Biochemist: The target is a penicillin-binding protein, possibly just one domain of it: MTLRRAPLLTLLLALGTMPAQARVRLGDALPAHPWVSPGREVIVVYSHDCGDLGELWRAILDSGLPVRAVNAEDIPAPAPSGVNVWRGADATTFARSLRVGTYPAVILAQGGRILNAWEGTFRGDLGLADLDGPATP

The starting design is an 81-residue minibinder: MSALYRRMRREYTRRLEEARQFREVLRVFRRATRRHLARGGSLQEINEFALDLYNQGIIAEPFFQRLLRYLDAVRRARAAQ

Here is the predicted structure of the unmutated complex.
């Protein structure tokens, strides 16, 4: 019924301007961010409410991969010395685009694509052996 | 594509879409592969399934390549029989 009026143009514009509210999936592209993502990297999305994340930071820094710290809220929160923290409206938008339900989120990415993700469940294993290990039948 | 392939695709695609770690993708894909082959399905159909997951954006290229390495290992093991 309403499809007949200004249907195709209005419907196409509405569909084109209403992005899917997709949850984070393996293979998804990272949202807009201020660094170049040519290789493997670990993104930590956290907030001032996370409490002591020392063990998480240590495990991630021990990986030897580039680490990207994203403060999801515009309230300062501690991060290790030498870790650059992205905070502000664009960082909050990044966290919202990932639809993180539980902080901290730990994301392993390669070439700007998500390989593994943990939301409040990271326990120190980035899963690199599963990605790089030998293929058995 | 066979009816057996379409059933496998339908049964497993949602589980793979919901995975958050590659370890889970591997586990599900290995189960799908073993079941499909045991039911007389072809390894070529499993290659098509991996490609379909990649084309749909369910897995990224590193995952797709890793699944292809798994399938190559399966092919070699079956040829050695």
């Amino acid at each position: 019924m309403t499809l007949r009026r200004a249907p195709l143009l209005t419907l196409l514009l509405a569909l084109g301007t209403m992005p899917a509210q997709a949850r984070v999936r393996l293979g998804d592209a990272l949202p807009a961010h201020p660094w170049v993502s040519p290789g493997r990297e670990v993104i930590v999305v956290y907030s001032h409410d996370c409490g002591d994340l020392g063990e998480l930071w240590r495990a991630i820094l021990d990986s030897g991969l580039p680490v990207r710290a994203v403060n999801a809220e515009d309230i300062p929160a501690p991060a290790p010395s030498g870790v650059n923290v992205w905070r502000g409206a664009d960082a909050t938008t990044f966290a919202r685009s990932l639809r993180v339900g539980t902080y901290p989120a730990v994301i392993l990415a390669q070439g700007g694509r998500i390989l593994n993700a943990w939301e409040g469940t990271f326990r120190g294993d980035l899963g690199l052996a599963d990605l790089d290990g030998p293929a058995t039948p | 594509m066979s009816a057996l392939y379409r059933r496998m695709r339908r049964e497993y695609t949602r589980r793979l879409e919901e995975a958050r770690q590659f370890r889970e993708v591997l586990r599900v894909f290995r189960r799908a592969t073993r079941r499909h082959l045991a039911r007389g399905g072809s390894l070529q159909e499993i290659n098509e399934f991996a490609l379909d997951l990649y084309n749909q954006g369910i897995i990224a290229e590193p995952f797709f390549q890793r699944l292809l390495r798994y399938l190559d290992a399966v092919r070699r093991a079956r040829a050695a029989q």

How does it sit on the target?

Structural biologist: All the structures and outcomes here are computed, and none has been measured. Binder R20, Q21 and F22 hydrogen-bond to a target strand at N116 and A117, while binder R23 pairs with target D125 and D130. The binder's helix 4 runs from target L26, L115 and L131 to the tail ending at P137.

Biochemist: Binder I58, in a loop, grazes target L26. Should we expect I58K to improve binding?

Structural biologist: No, expect a large decline. The candidate has no reliable placement on the target. Lysine's charge may be unwelcome beside a hydrophobic leucine.

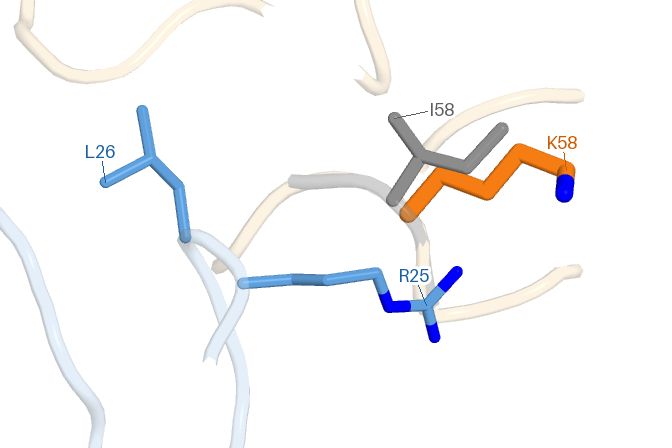
I58K is overlaid on the earlier pose near target R25 and L26, with the old side chain gray, the new one orange and target residues blue. Dashes in these pictures mark polar contacts in a single prediction; a bond that most other predictions lack is treated as absent in the text.

Biochemist: Binder A19, also in a loop, brushes the same leucine. Does binding go down with A19G?

Structural biologist: Yes, predicted binding falls sharply, and no convincing complex forms. Glycine may loosen the loop just before the residues that meet the target strand.

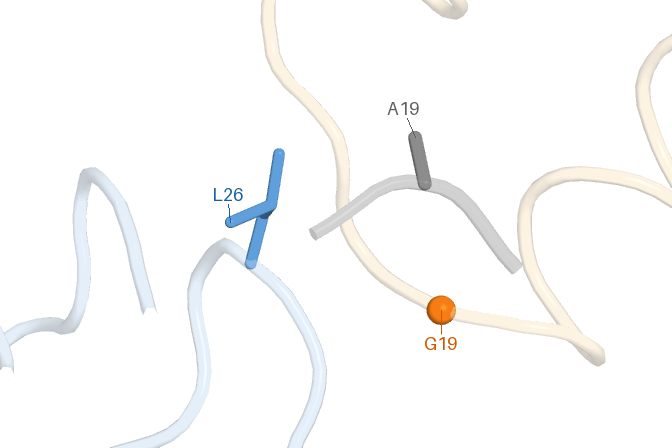
A19G is overlaid on the earlier pose beside target L26.

Biochemist: Binder loop residue R20 hydrogen-bonds to the backbone of target V24 and A117 and forms a salt bridge with E119. What is the expected effect of R20I?

Structural biologist: It is expected to diminish binding greatly, leaving the binder's position uncertain. Isoleucine cannot form that salt bridge, which probably helps anchor the loop.

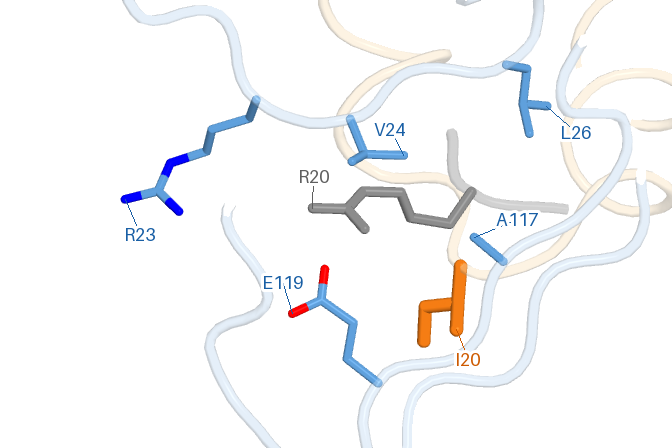
R20I is overlaid on the earlier pose near target V24, A117 and E119.

Biochemist: Binder F63, in helix 4, rests against target L26, L115 and L131. What verdict would you give F63H?

Structural biologist: Strongly unfavourable in the prediction, with no dependable pose. In this sequence, the smaller, more polar ring may provide too little packing to seat the helix.

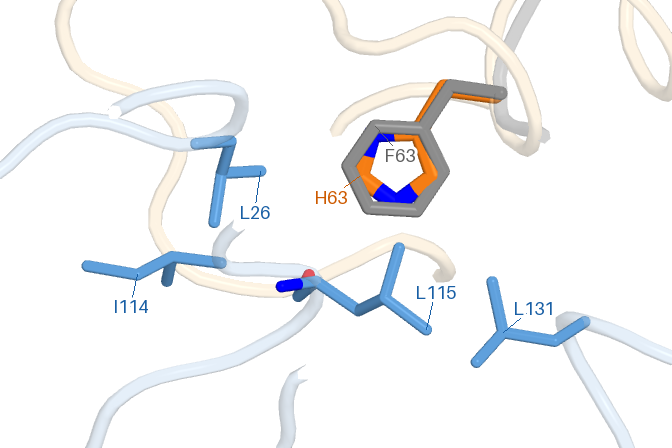
F63H is overlaid on the earlier pose among target L26, L115 and L131.

Biochemist: Its binder neighbour P62 lies against target L115. Should P62L help?

Structural biologist: Yes, improvement is expected. Leucine keeps that contact, though binder R69 loses its hydrogen bond to the backbone of target L131. Leucine may cover the hydrophobic surface better, or free the helix from proline's backbone constraint. This candidate becomes the working design.

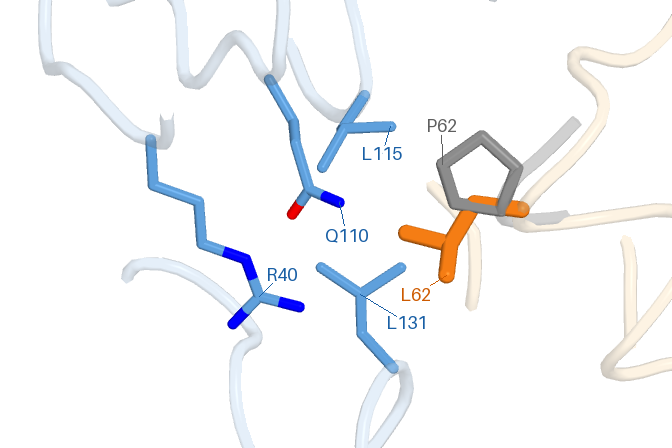
P62L is shown with target R40, Q110, L115 and L131.

Biochemist: Binder V25, in helix 2, only just reaches target L26. Does V25Q lower binding?

Structural biologist: Yes, modelled binding drops steeply, and the binder finds no clear seat. A longer, polar side chain may fit poorly beside that leucine.

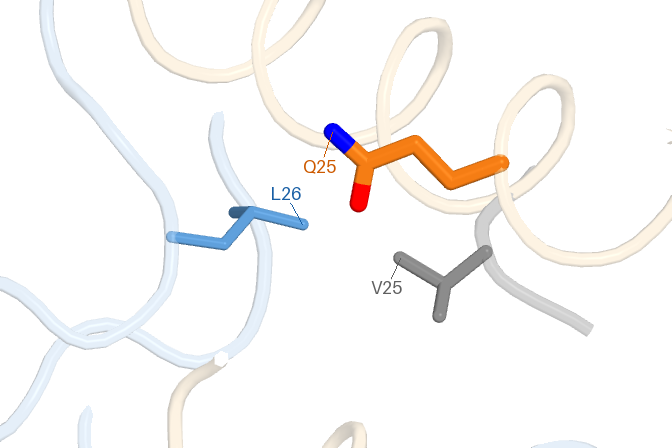
V25Q is overlaid on the earlier pose next to target L26.

Biochemist: Binder D52, in helix 3, makes no lasting contact with the target. What should D52F do?

Structural biologist: It is expected to weaken binding. Phenylalanine makes no lasting contact either, and binder A73 gains one with target A135. The contacts don't explain the decline.

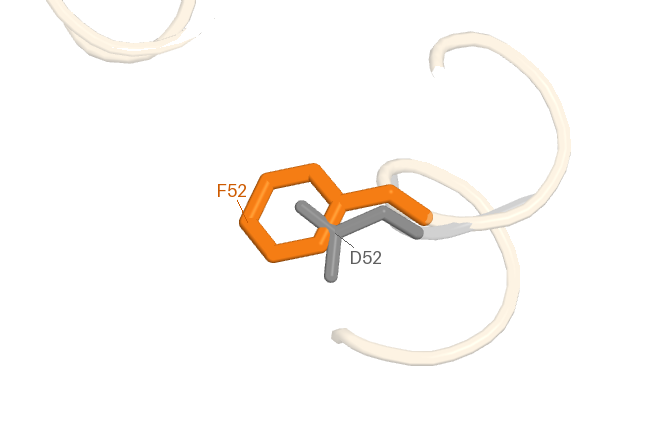
D52F is shown with no target residue close enough to draw.

Biochemist: Binder R30, in helix 2, hydrogen-bonds to the backbone of target T136. How would you judge R30F?

Structural biologist: Unfavourable; predicted binding goes down. The ring leans on target P137, but the hydrogen bond is gone, and binder R34 and V74 lose their contacts with P137. The new packing apparently fails to repay those losses.

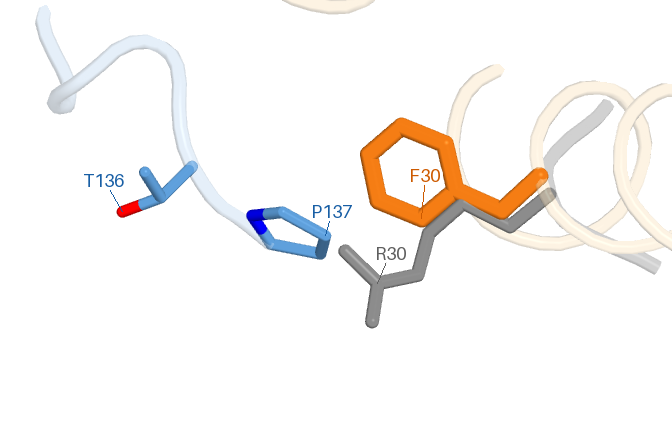
R30F is shown beside target T136 and P137.

Biochemist: Would R30N, replacing that same link to target T136, be an improvement?

Structural biologist: No, expect a large decline. Asparagine holds no steady contact, probably because it is too short, and the binder shifts. Binder R20 trades contacts with target A117 and E119 for N116, while binder E17 forms a salt bridge with target R23.

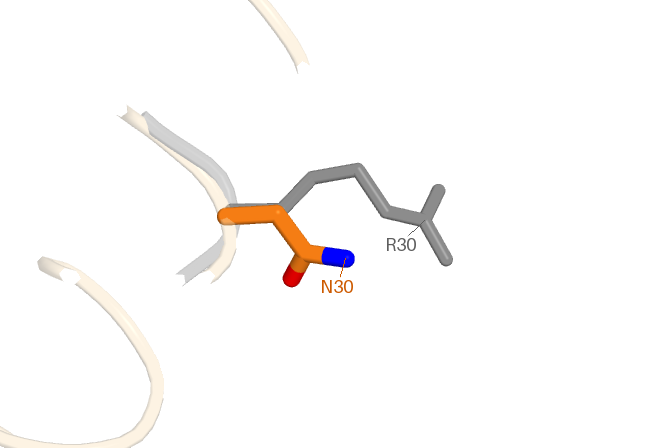
R30N is shown with the old binder overlaid on the new pose and no target residue close enough to draw.

Biochemist: Back to binder F63 and its three target leucines. Does binding fall with F63Y?

Structural biologist: Yes, it is predicted to fall. Tyrosine still meets those leucines and adds a hydrogen bond to the backbone of target L115. Accommodating its extra length may cost more than the bond returns.

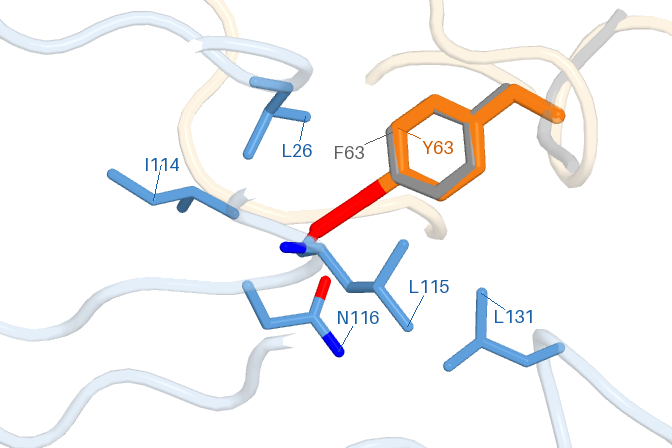
F63Y is shown among target L26, L115 and L131.

Biochemist: In the working design, binder R34 in helix 2 hydrogen-bonds to the backbone of target P137. What effect should R34L have?

Structural biologist: No meaningful change is expected. Leucine lets go of the target, while binder A73 gains packing against target T136. The bond seems dispensable, but with no gain, the working design keeps R34.

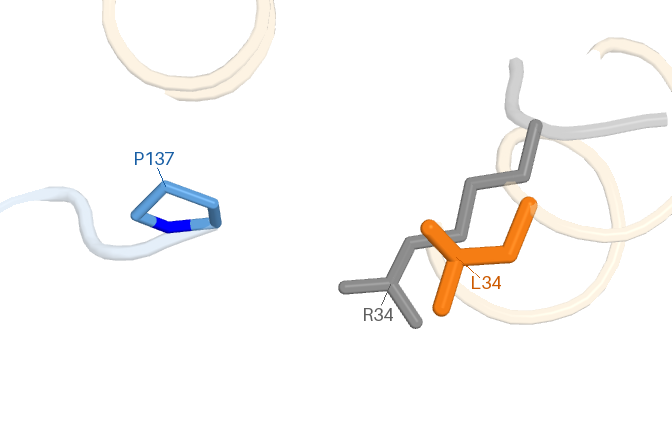
R34L is shown near target P137.

Biochemist: Binder R23, in helix 2, forms salt bridges with target D125 and D130. Your verdict on R23H?

Structural biologist: Very unfavourable; computed binding drops a long way. Histidine merely grazes target D130, and binder R20 loses packing against target E119. A short, mostly neutral side chain probably cannot replace arginine between two carboxylates.

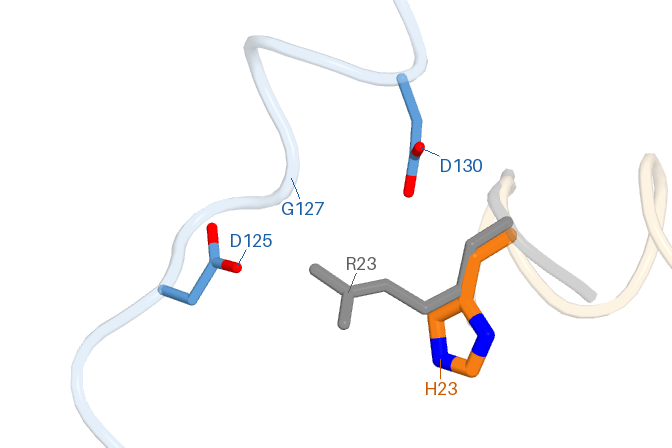
R23H is shown with target D125, G127 and D130.

Biochemist: Binder loop residue Q21 lies against target N116 and W118 and hydrogen-bonds to the backbone of A117. Should we expect a gain from Q21S?

Structural biologist: No, expect a large loss, with no trustworthy pose. Serine is probably too short to supply both the packing and the hydrogen bond.

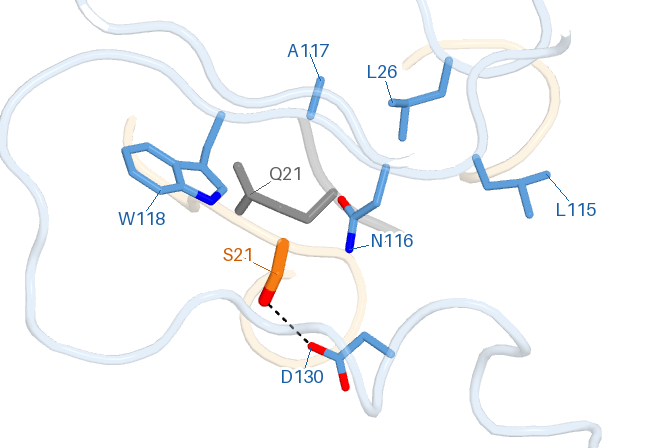
Q21S is shown near target N116, A117 and W118.

Biochemist: Binder F22, in helix 2, presses against target D130 and L131, and its backbone bonds to target N116. Does F22I reduce binding?

Structural biologist: Yes, predicted binding goes down. Isoleucine keeps the backbone bond and the contact with target D130, but loses L131. The ring's longer reach seems to matter.

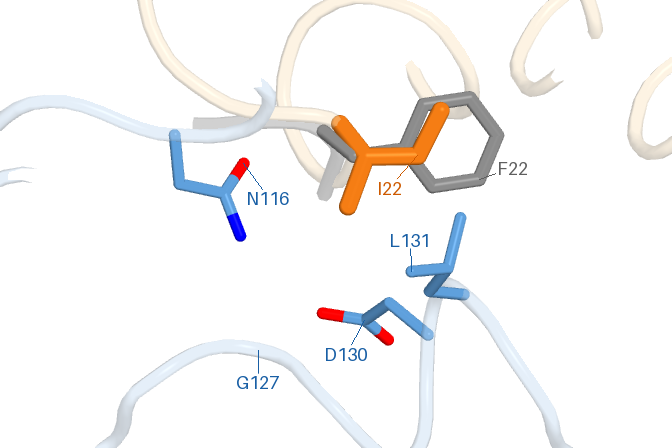
F22I is shown with target N116, D130 and L131.

Biochemist: Binder G57, in a loop, lightly touches target R25 and L26. What is expected of G57A?

Structural biologist: Much weaker binding is expected, and the candidate cannot be placed with confidence. The loop may need a backbone shape that glycine adopts easily, or lack room for a methyl group.

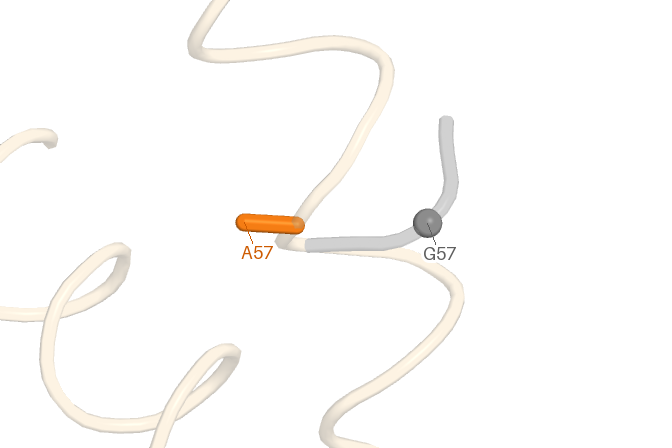
G57A is overlaid on the earlier pose, with no target residue close enough to draw.

Biochemist: Binder F63 still sits against target L26, L115 and L131. What is the verdict on F63H in the current working design?

Structural biologist: Strongly favourable; predicted binding rises greatly, and the substitution is carried forward. Histidine packs against target L26 and L115 and hydrogen-bonds to the L115 backbone. The binder's own L26 now meets target D130, and binder R69 bonds to the backbone of target L131 and G133, while binder R34 and R66 give up bonds to target P137 and G133, respectively.

Only P62L separates this from the earlier F63H candidate, so the effect depends on the neighbour. Leucine may supply enough packing for histidine to make its bond, without tyrosine's bulk.

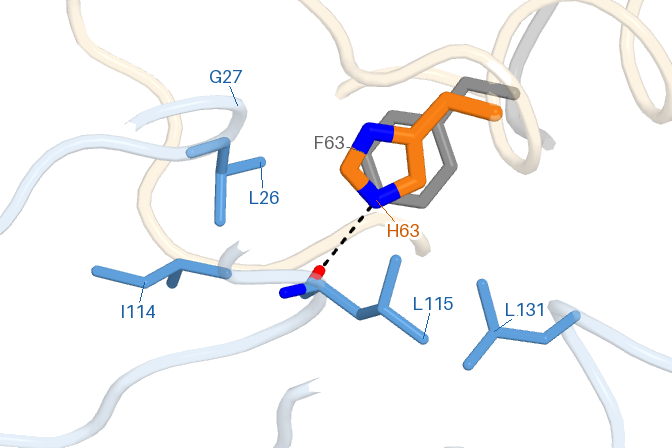
F63H is shown among target L26, I114, L115 and L131.

Biochemist: Binder Q21 now bonds to the backbone of target A117 and rests on W118. Should Q21S improve this working design?

Structural biologist: No, again expect a large decline. Serine touches target N116 instead, and binder L26, R66 and R69 lose contacts too. Glutamine seems to help position the wider interface.

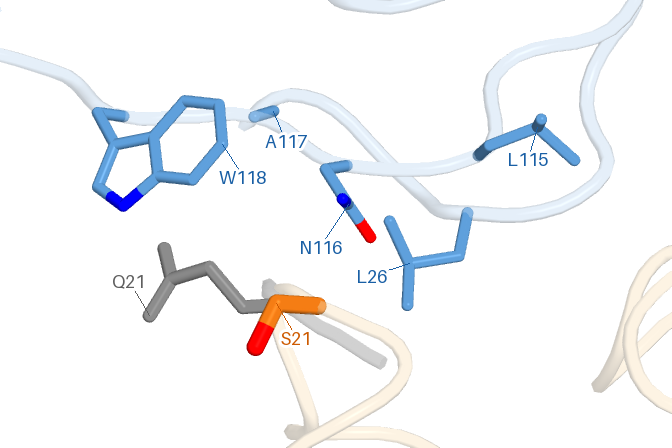
Q21S is shown beside target N116, A117 and W118.

Biochemist: Binder L62, in helix 4, now contacts target L115 and L131. Does binding go down with L62I?

Structural biologist: No, it stays about level in the prediction. Isoleucine meets target Q110 and L115, suggesting that a similarly sized hydrophobic side chain serves as well. The working design keeps leucine.

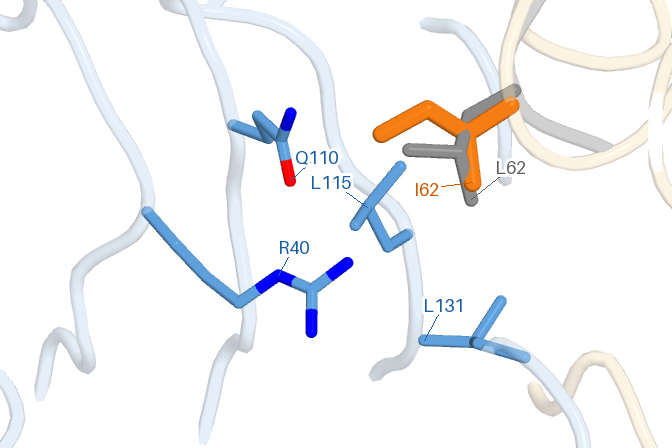
L62I is shown with target R40, Q110, L115 and L131.

Biochemist: What is the expected effect of L62T, replacing that same leucine against target L115 and L131?

Structural biologist: It is expected to diminish binding greatly. Threonine has no persistent target contact, and the binder sits differently. Since isoleucine also branches near the backbone, threonine's smaller size and polarity are the likelier causes.

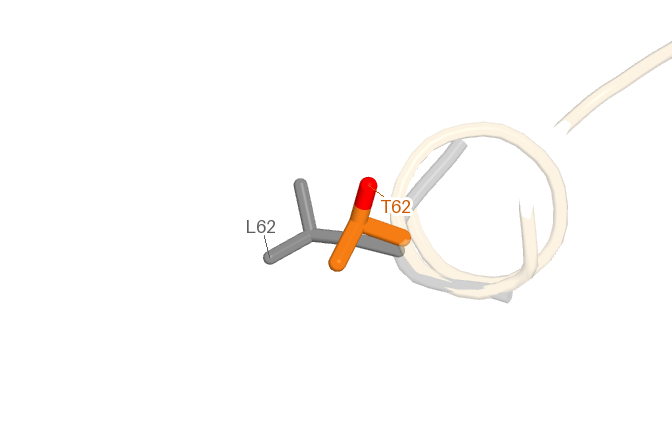
L62T is shown with the old binder overlaid on the new pose and no target residue close enough to draw.

Biochemist: Which design comes out best overall?

Structural biologist: The one carrying P62L and F63H. It is predicted to bind far better than the start, with a confidently modelled interface: MSALYRRMRREYTRRLEEARQFREVLRVFRRATRRHLARGGSLQEINEFALDLYNQGIIAELHFQRLLRYLDAVRRARAAQ

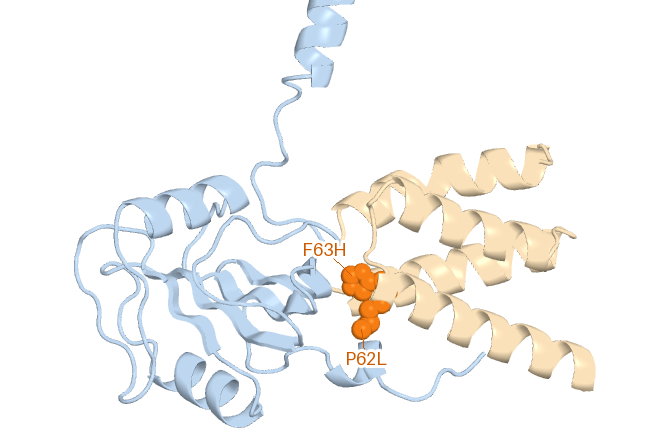
The whole final complex shows the target in pale blue and the binder in pale orange, with the P62L and F63H side chains as orange spheres.

Biochemist: So what does this target want from a binder?

Structural biologist: The predictions favour a closely matched stretch at binder positions 20 to 23. Arginine at 20 pairs with target E119, glutamine at 21 reaches target A117 and W118, phenylalanine at 22 covers target D130 and L131, and arginine at 23 bridges target D125 and D130.

In helix 4, they favour leucine or isoleucine at binder position 62 against target L115, beside a histidine at 63 that bonds to its backbone. The target's tail is held by binder R30, R66 and R69 through hydrogen bonds and packing, with binder Y70, A73, V74 and A77 lying along its end. Of these, only position 30 is varied, and it prefers arginine to either alternative.

They argue against shortening the side chains at binder positions 20 to 23, threonine at 62, tyrosine at 63, and histidine at 63 while 62 is still proline. They also favour leaving binder A19, V25, D52, G57 and I58 alone: a residue that makes little or no contact can still be costly to change.